An antibody Fv against the reductase component of 4-hydroxyphenylacetate 3-monooxygenase

This site on the reductase component of 4-hydroxyphenylacetate 3-monooxygenase posed a problem of mixed chemistry. Methionines and aromatic rings lay among glutamates, so a binder had to cover greasy surface without stranding charges away from water. Nothing here was measured; all structures and outcomes were computed.

Target: MHDDPHFSKHYRDAMAHYAGHVQIVTTASGGVMRGVTATAACSVSDAPPTVLACVNRMNEHNAIFEESGNFALNTLAAHHRPLADAFAGFTGLSAEERFAMAEWEVEASGAPVLADALASFDCRLVEAKAMTTHWILIGEVVSVKMSAPGEALLYYRRGYHYLS

Starting Fv: VH: QVHLQQSGAELLRPGTSVKMSCKASGYNFNVQWIGWTKQRPGHGLEWIGDIFPLFGLTNYNEKFKGKATLTADKSSSTAYMQFSSLTSEDSAIYYCARHHRTILLPNYTYYWGQGTSVTVSS VL: DIILTQDELSNPVTSGESVSISCRSSKSVLYTGGNKRVNWFLQRPGQSPQLLIYLASNRASGVSDRFSGSGSGTDFTLEISRVKAEDVGVYYCQQQYGNRITFGGGTKLEIK

Backbone model:
């Protein structure tokens, strides 16, 4: 059933085969910044430009995503792998220390945008829908930036991979 | 309170290499960028590269790739720059500096070491 | 790469005068609100550089209010009012863009 630990493990094993472009989902409000590494993000529509991302709402530090009214998707290149690990929580760094690793800027929404992301999608928050353990953040894209082409950072079968 | 103490002057022959140091104190060395800058008389300041010590992440000015090697020793809070295949054009003062890469964090600052003079004599 | 061009001052400056130092970027880097990612440093004779102005117009901690910066896009200016002997040195502009850092050629300030 839905609380069966064996089924949950089987589900996670199956989802490991779902290759994803590694993102950092970022937000800011009142001088506070938050970012999380994620692969659960996609385009919803190009008319109007709309994206979604899923963030864990059981982590109290993520409440800002629902409250801020903004977020950005920052699409990572291969050289961002250490940044991905830091924002996934694998390094023990504080939020300030994580953001210190790279150049961030603010575009239209107020969300931190990674300056050298392969692409960034700067969003006004339309809805933060509570769904089980996660928020589904739905964003209207209000600014887009692209950097020079580079190898995409992917996550597949519990490991990082590069695509050129 | 932030202090960057650089190693002493070097007099070297062409074709050799040099490794200069920058010892940091007064802040968390591991999680701040340290950059290196060359200053020849009459040529101003020229950025070489920087390093984020915790992970050994480096960025290099393309002109110095293969010439400069940036490293860090986390246990001693010391950054190093090694220059290879020295020529007279490498005679300069070399500065280390702690700097921020993002303007979004509080306390945007730049602190410079005192410089290391390198002379390559023929 | 971005090239930063700084004009030379033609003559030593009289103490108490105001002076403007220019910095021109070969490229306008498009950020929200325009490119303002220019810092200014002073290097006094025999000393390391020190930060004066960050983000085109913000004075660094402990810097006299006689120093002010302005500009965006490709054209940036450092203004020094009531120039004093302690202001003698070389002024550098610096641009940060992505993972790259570039300095201008420097502008020497001398007092007559």
């Amino acid at each position: 059933m839905h609380d069966d630990p064996h089924f949950s493990k089987h589900y996670r094993d199956a989802m490991a085969h779902y290759a994803g472009h590694v993102q950092i989902v970022t937000t800011a409000s009142g001088g506070v910044m938050r970012g999380v590494t994620a692969t659960a993000a996609c385009s919803v529509s190009d008319a109007p430009p709309t994206v979604l991302a899923c963030v864990n709402r059981m982590n109290e530090h993520n409440a800002i995503f629902e409250e801020s009214g903004n977020f950005a998707l920052n699409t990572l290149a291969a050289h961002h792998r250490p940044l991905a690990d830091a924002f996934a929580g694998f390094t023990g760094l504080s939020a300030e220390e994580r953001f210190a690793m790279a150049e961030w800027e603010v575009e239209a929404s107020g969300a931190p945008v990674l300056a050298d992301a392969l692409a960034s999608f700067d969003c006004r928050l339309v809805e933060a829908k509570a769904m089980t353990t996660h928020w589904i953040l739905i964003g209207e894209v209000v600014s887009v930036k692209m950097s020079a082409p580079g190898e995409a950072l992917l996550y597949y079968r519990r490991g990082y991979h590069y695509l050129s | 309170q932030v202090h960057l103490q650089q190693s002493g002057a070097e007099l070297l022959r062409p074709g050799t290499s040099v490794k200069m140091s920058c010892k940091a104190s007064g802040y968390n060395f591991n999680v701040q960028w340290i950059g290196w800058t060359k200053q020849r008389p009459g040529h101003g300041l020229e950025w070489i590269g920087d390093i984020f010590p915790l992970f050994g992440l480096t960025n290099y000015n393309e002109k110095f790739k293969g010439k400069a090697t940036l490293t860090a020793d986390k246990s001693s809070s010391t950054a190093y720059m090694q220059f290879s295949s020295l020529t007279s054009e490498d005679s300069a003062i070399y500065y280390c500096a702690r700097h921020h890469r993002t303007i979004l964090l509080p306390n945007y600052t730049y602190y410079w070491g005192q410089g290391t003079s390198v002379t390559v004599s023929s | 790469d971005i090239i930063l061009t700084q004009d030379e001052l033609s003559n030593p400056v009289t103490s108490g005068e105001s002076v403007s130092i220019s910095c021109r970027s070969s490229k306008s880097v498009l950020y929200t609100g325009g490119n303002k990612r220019v810092n200014w440093f002073l290097q006094r004779p025999g000393q390391s550089p020190q930060l004066l102005i960050y983000l085109a117009s913000n004075r660094a901690s402990g810097v006299s209010d006689r120093f002010s910066g302005s500009g965006s896009g490709t054209d940036f200016t450092l203004e020094i009012s009531r120039v004093k002997a302690e202001d003698v040195g070389v002024y550098y502009c610096q641009q940060q863009y992505g993972n790259r850092i570039t300095f201008g050629g420097g502008t020497k300030l001398e007092i007559k």

Numbering is sequential along each chain. Binder residues are marked HC (heavy chain) or LC (light chain), and unmarked residues are the target's. Each variant was built on the baseline, the best design up to that point.

The first variant combined HC F52A and HC L105K. HC Phe52 had rested on Met101, and HC Leu105 against Met33, Glu96, Phe99 and Ala100. Binding was predicted to be severely compromised, and no reliable pose emerged. Removing a ring from Met101 or pushing a charge into mostly nonpolar surroundings could each explain that.

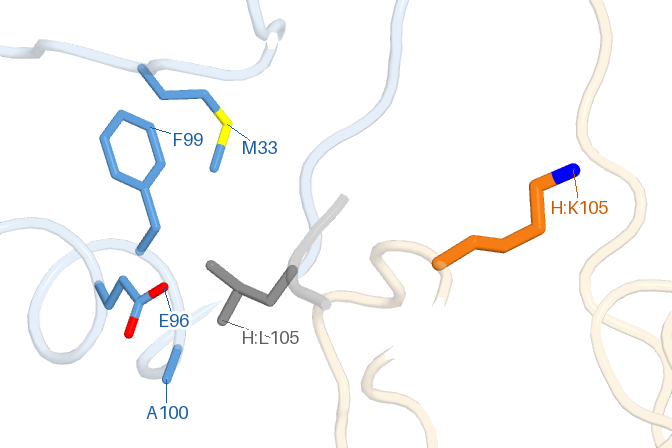
HC L105K laid onto the earlier pose beside Met33, Glu96, Phe99 and Ala100, with the old side chain gray, the new one orange and target residues blue. Only one of the repeated predictions is pictured each time, with dashes for its possible hydrogen bonds; a bond that most other predictions lack is treated as absent in the text.

Next came HC L104V with LC Q96Y. HC Leu104 had touched Met33, Trp104, Glu105, Val106 and Pro112, while LC Gln96 only grazed Glu103. The variant showed reduced predicted binding. Valine no longer reached Val106 or Pro112, the tyrosine still just brushed Glu103, and HC Phe55 lost Leu93. The shorter side chain probably underfilled its patch.

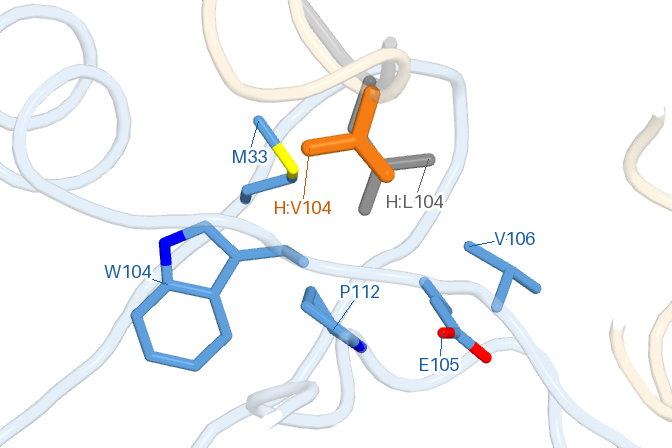
HC L104V with Met33, Trp104, Glu105, Val106 and Pro112.

HC L104S changed the same leucine, alongside LC Y31K and LC R37H. LC Tyr31 had lain on Glu105, and LC Arg37 had formed salt bridges with Glu103 and Glu105. The prediction was a large regression, without a dependable pose. Serine offers little to a greasy patch, though the light-chain swaps may have contributed.

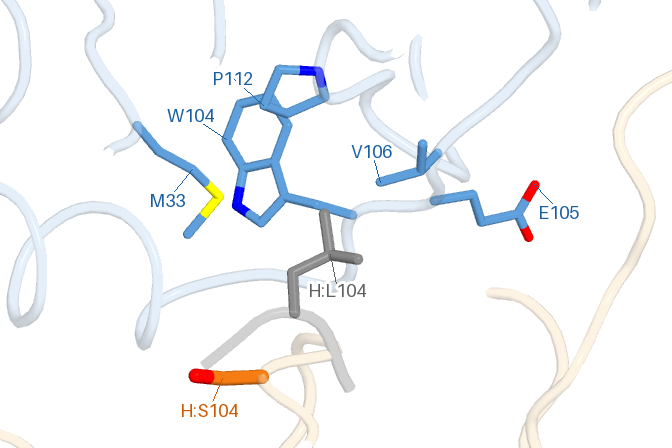
HC L104S with Met33, Trp104, Glu105, Val106 and Pro112.

HC L104I was paired with HC T102F, replacing that leucine and a threonine that lay against Trp104 and hydrogen-bonded to its backbone. The computed advantage went heavily to the baseline, and the variant could not be placed with confidence. Phenylalanine cannot make that hydrogen bond, and isoleucine, branching nearer the backbone, may have fitted poorly.

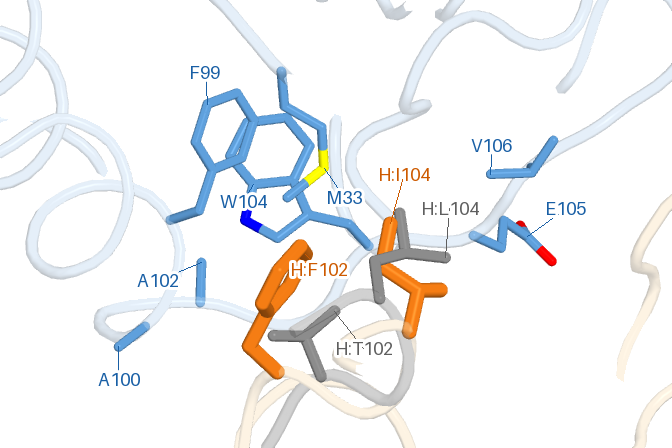
HC L104I and HC T102F near Met33, Phe99, Trp104 and Val106.

Another variant joined HC L104I to HC T102K and HC R101N, the arginine having only skimmed Ala102 and Glu103. Expected binding was far weaker than the baseline's, again with no trustworthy pose. Lysine might have suited the nearby acids, but it was probably too long to stand in for threonine. The repeated isoleucine remained equally suspect.

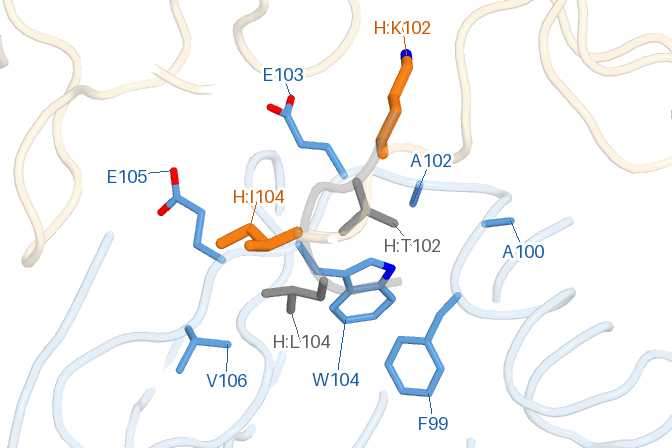
HC L104I and HC T102K near Ala102, Glu103, Trp104 and Glu105.

HC F52Y, HC L57D and HC P106H altered residues that had, respectively, covered Met101, leaned on Pro82 and brushed Glu96. The modelled association was much weaker than the baseline's, and the pose was uncertain. An aspartate on a nonpolar contact, facing an already acidic site, was one plausible cause.

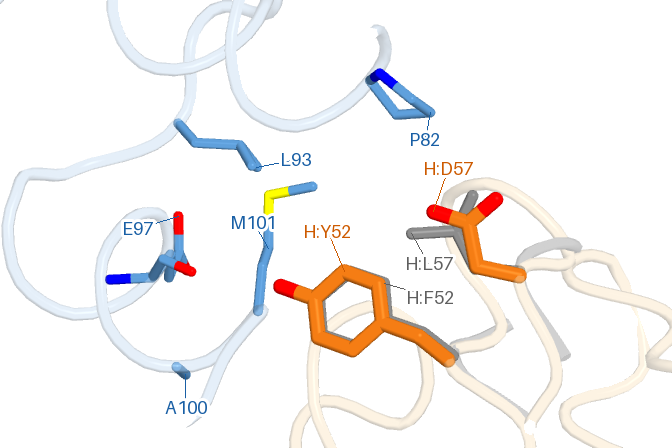
HC F52Y and HC L57D laid onto the earlier pose, near Pro82, Leu93 and Met101.

HC W33V came with HC R101D. The tryptophan had pressed on Met101 and hydrogen-bonded to the Ala100 backbone, while the arginine sat at the fringe of Ala102 and Glu103. Together the swaps were predicted to compromise binding badly, leaving no convincing pose. Valine lacks both the indole's broad face and its NH, and aspartate may have repelled Glu103.

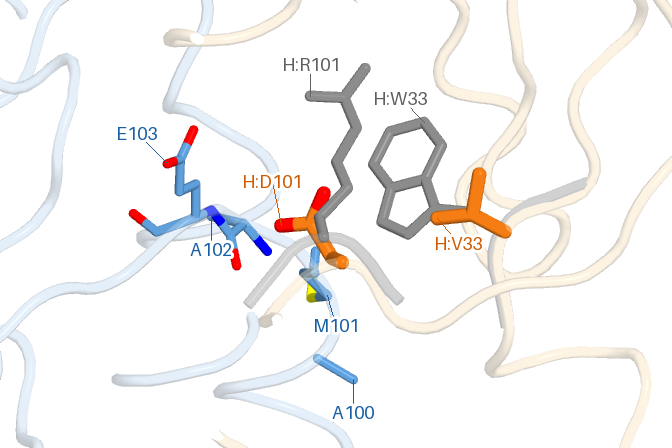
HC R101D and HC W33V laid onto the earlier pose, with Ala100, Met101, Ala102 and Glu103.

HC F55Y and LC G98R replaced a ring lying on Thr91, Leu93 and Met101 and a glycine whose backbone bonded to Glu103. The variant showed essentially unchanged predicted binding. The tyrosine kept Met101 but traded Thr91 and Leu93 for Pro82. The arginine retained the backbone bond, paired with Glu105 and hydrogen-bonded to the Ala115 backbone, yet approached the positive Lys145. Gains and costs may have cancelled.

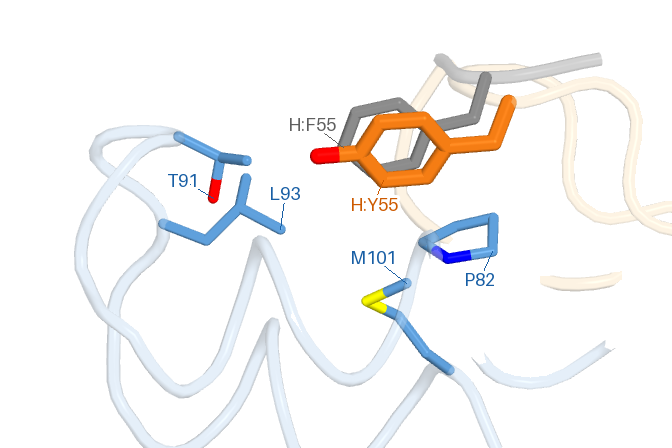
HC F55Y with Pro82, Thr91, Leu93 and Met101.

In the variant with HC L54Y and HC I103T, the outgoing leucine had touched Leu93 and the isoleucine had grazed Trp104. The prediction was an improvement, and this became the baseline. The tyrosine kept Leu93, extended onto Thr91 and hydrogen-bonded to its backbone, while the threonine made no lasting contact. A ring with a polar tip seemed well suited to this edge, although neither swap was tried alone.

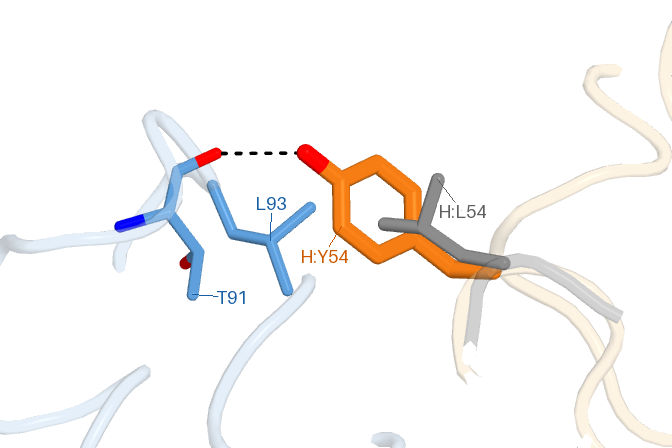
HC L54Y with Thr91 and Leu93.

LC Y31F and LC Y97D changed one tyrosine resting on Glu105 and another at the margin of Glu103. Against the new baseline, the computed result was about a tie. Both contacts persisted, suggesting that the hydroxyl at LC 31 mattered little and that LC 97 was too peripheral for an acid to cost much.

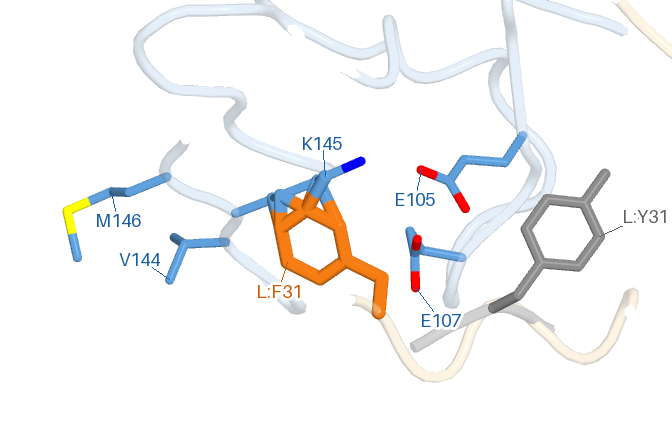
LC Y31F, with the old binder laid onto the new pose, near Glu105, Glu107 and Lys145.

LC V38L and LC G98L involved a valine with no stable target contact and a glycine that by now scarcely reached Glu103. Expected binding was stronger than the baseline's, and both swaps were carried forward. LC Leu98 made a backbone hydrogen bond to Glu103 and lay against Asp116, which also gained a hydrogen bond from LC Asn99. The leucine may have seated this loop better; LC Leu38 stayed off the target, so any role it had was presumably indirect.

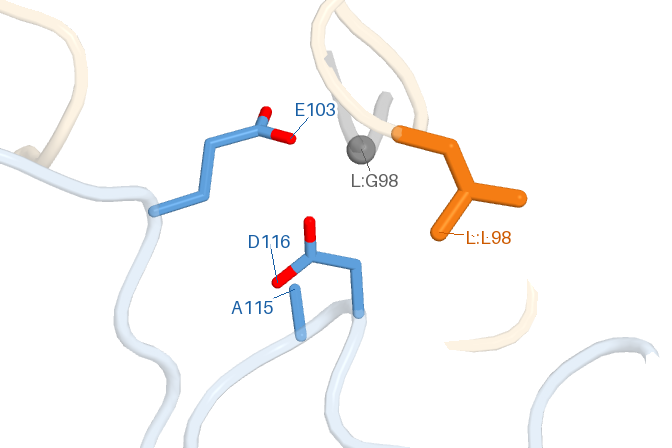
LC G98L with Glu103, Ala115 and Asp116.

LC L98Y then replaced that leucine, with its hold on Glu103 and Asp116, together with LC R37S. The arginine had been bonded to the Trp104 backbone and paired with Glu105. The modelled association was far weaker than the baseline's. Serine lost touch with the target and the new tyrosine merely brushed Glu103, although LC Tyr31 gained a hydrogen bond to it. The ring may have fitted badly just as a neighboring support was removed.

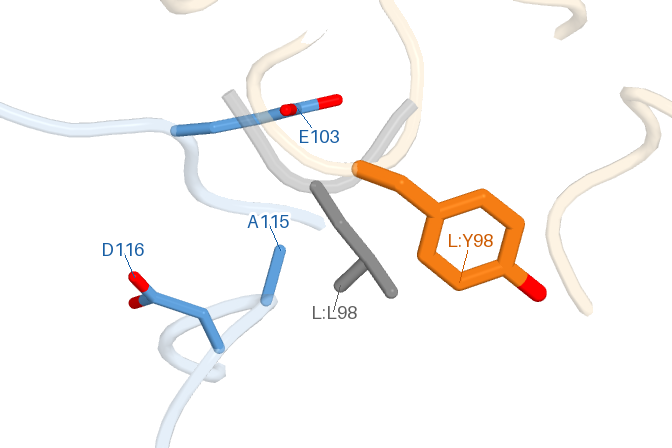
LC L98Y with Glu103, Ala115 and Asp116.

LC R37H changed the same arginine, this time with HC F55P and HC H100Q. HC Phe55 had been spanning Pro82, Thr91, Leu93 and Met101, and HC His100 had no consistent contact. Binding was predicted to improve, and all three swaps entered the baseline. The histidine only skirted Glu103 and Glu105, so the salt bridge was apparently dispensable here, and the glutamine stayed off the target. Proline kept Thr91 and Met101, while HC Phe52 gained Ala100 and HC Leu57 gained Met101. Perhaps the compact ring let its neighbors settle closer.

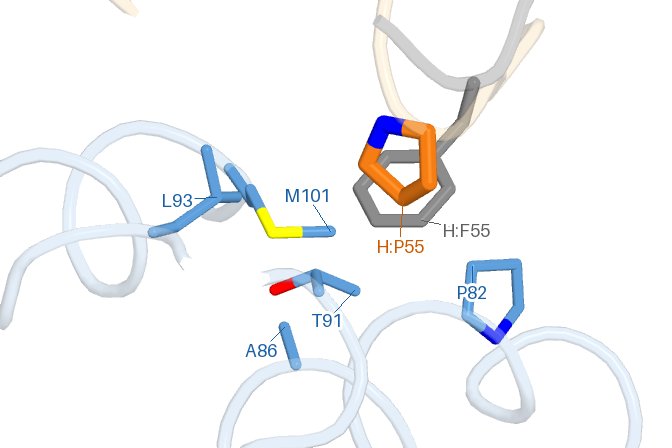
HC F55P with Pro82, Ala86, Thr91, Leu93 and Met101.

HC T102V and LC Q96K replaced the threonine against Trp104 and a glutamine now hydrogen-bonded to Glu103. The variant showed greatly reduced predicted binding. Valine lost Trp104, lysine hardly reached Glu103, and HC Leu105 slipped off Met33 and Ala100, despite a new salt bridge from HC Arg101 to Glu103. Since valine nearly matches threonine in shape, the hydroxyl may have helped organize this loop, though the lysine could also have been responsible.

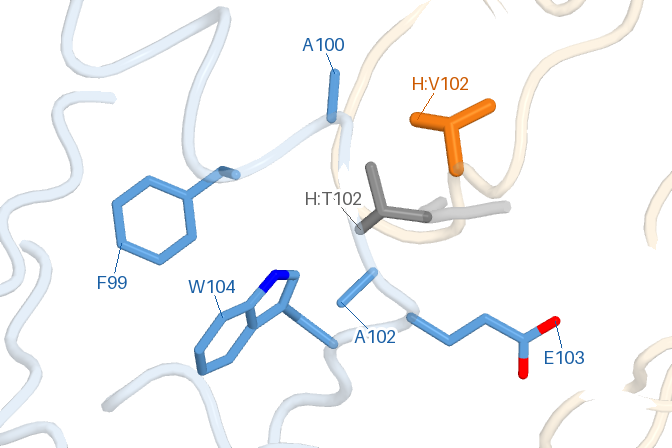
HC T102V near Phe99, Ala100, Glu103 and Trp104.

HC L105Y was combined with LC Y31Q. The leucine had contacted Met33, Glu96 and Ala100, and the tyrosine Glu105, Glu107 and Lys145. The prediction was no real change from the baseline, which was retained. HC Tyr105 kept only Glu96, LC Gln31 just grazed Glu107, and HC Leu104 exchanged Val106 for Phe99. The thinner contacts did not explain the tie.

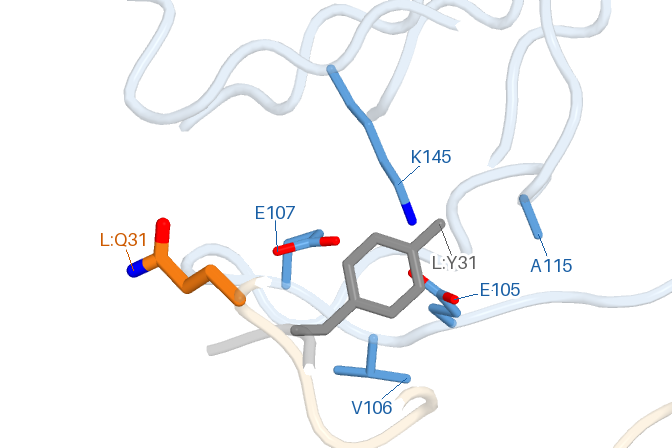
LC Y31Q with Glu105, Val106, Glu107, Ala115 and Lys145.

The best design therefore carried HC L54Y, F55P, H100Q and I103T with LC R37H, V38L and G98L. It had a confidently modelled interface and was predicted to bind far better than the start.

Final Fv: VH: QVHLQQSGAELLRPGTSVKMSCKASGYNFNVQWIGWTKQRPGHGLEWIGDIFPYPGLTNYNEKFKGKATLTADKSSSTAYMQFSSLTSEDSAIYYCARHQRTTLLPNYTYYWGQGTSVTVSS VL: DIILTQDELSNPVTSGESVSISCRSSKSVLYTGGNKHLNWFLQRPGQSPQLLIYLASNRASGVSDRFSGSGSGTDFTLEISRVKAEDVGVYYCQQQYLNRITFGGGTKLEIK

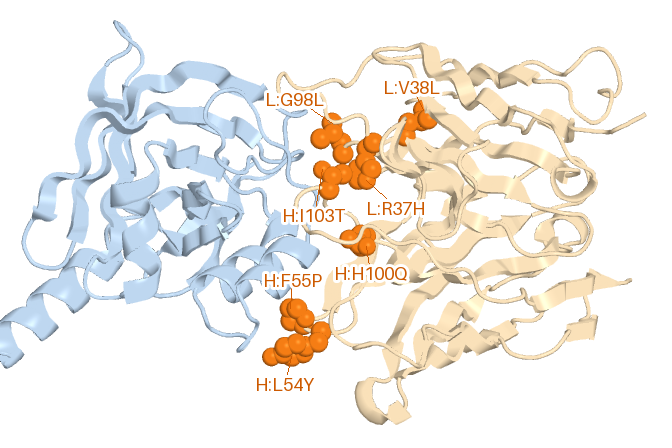
The final complex, with the target pale blue, the binder pale orange and side chains that differ from the start as orange spheres.

Although every swap was judged in company, the predictions favored close nonpolar packing edged with neutral hydrogen bonds. Around Ala100 and Met101, that meant aromatic HC Trp33 and HC Phe52, with compact HC Pro55 and nonpolar HC Leu57, while HC Tyr54 covered Thr91 and Leu93. Around Met33 and Trp104, it meant small, polar HC Thr102 and the full reach of HC Leu104; every variant altering either fared worse. On the acidic side, LC Gln96, the backbone of LC Leu98 and LC Asn99 supplied hydrogen bonds to Glu103 and Asp116. HC 105 and LC 31 tolerated some uncharged replacements. The predictions argued against shortening HC 33, 52 or 104, putting charges on nonpolar contacts or placing tyrosine at LC 98, and new salt bridges to the glutamates brought no evident reward.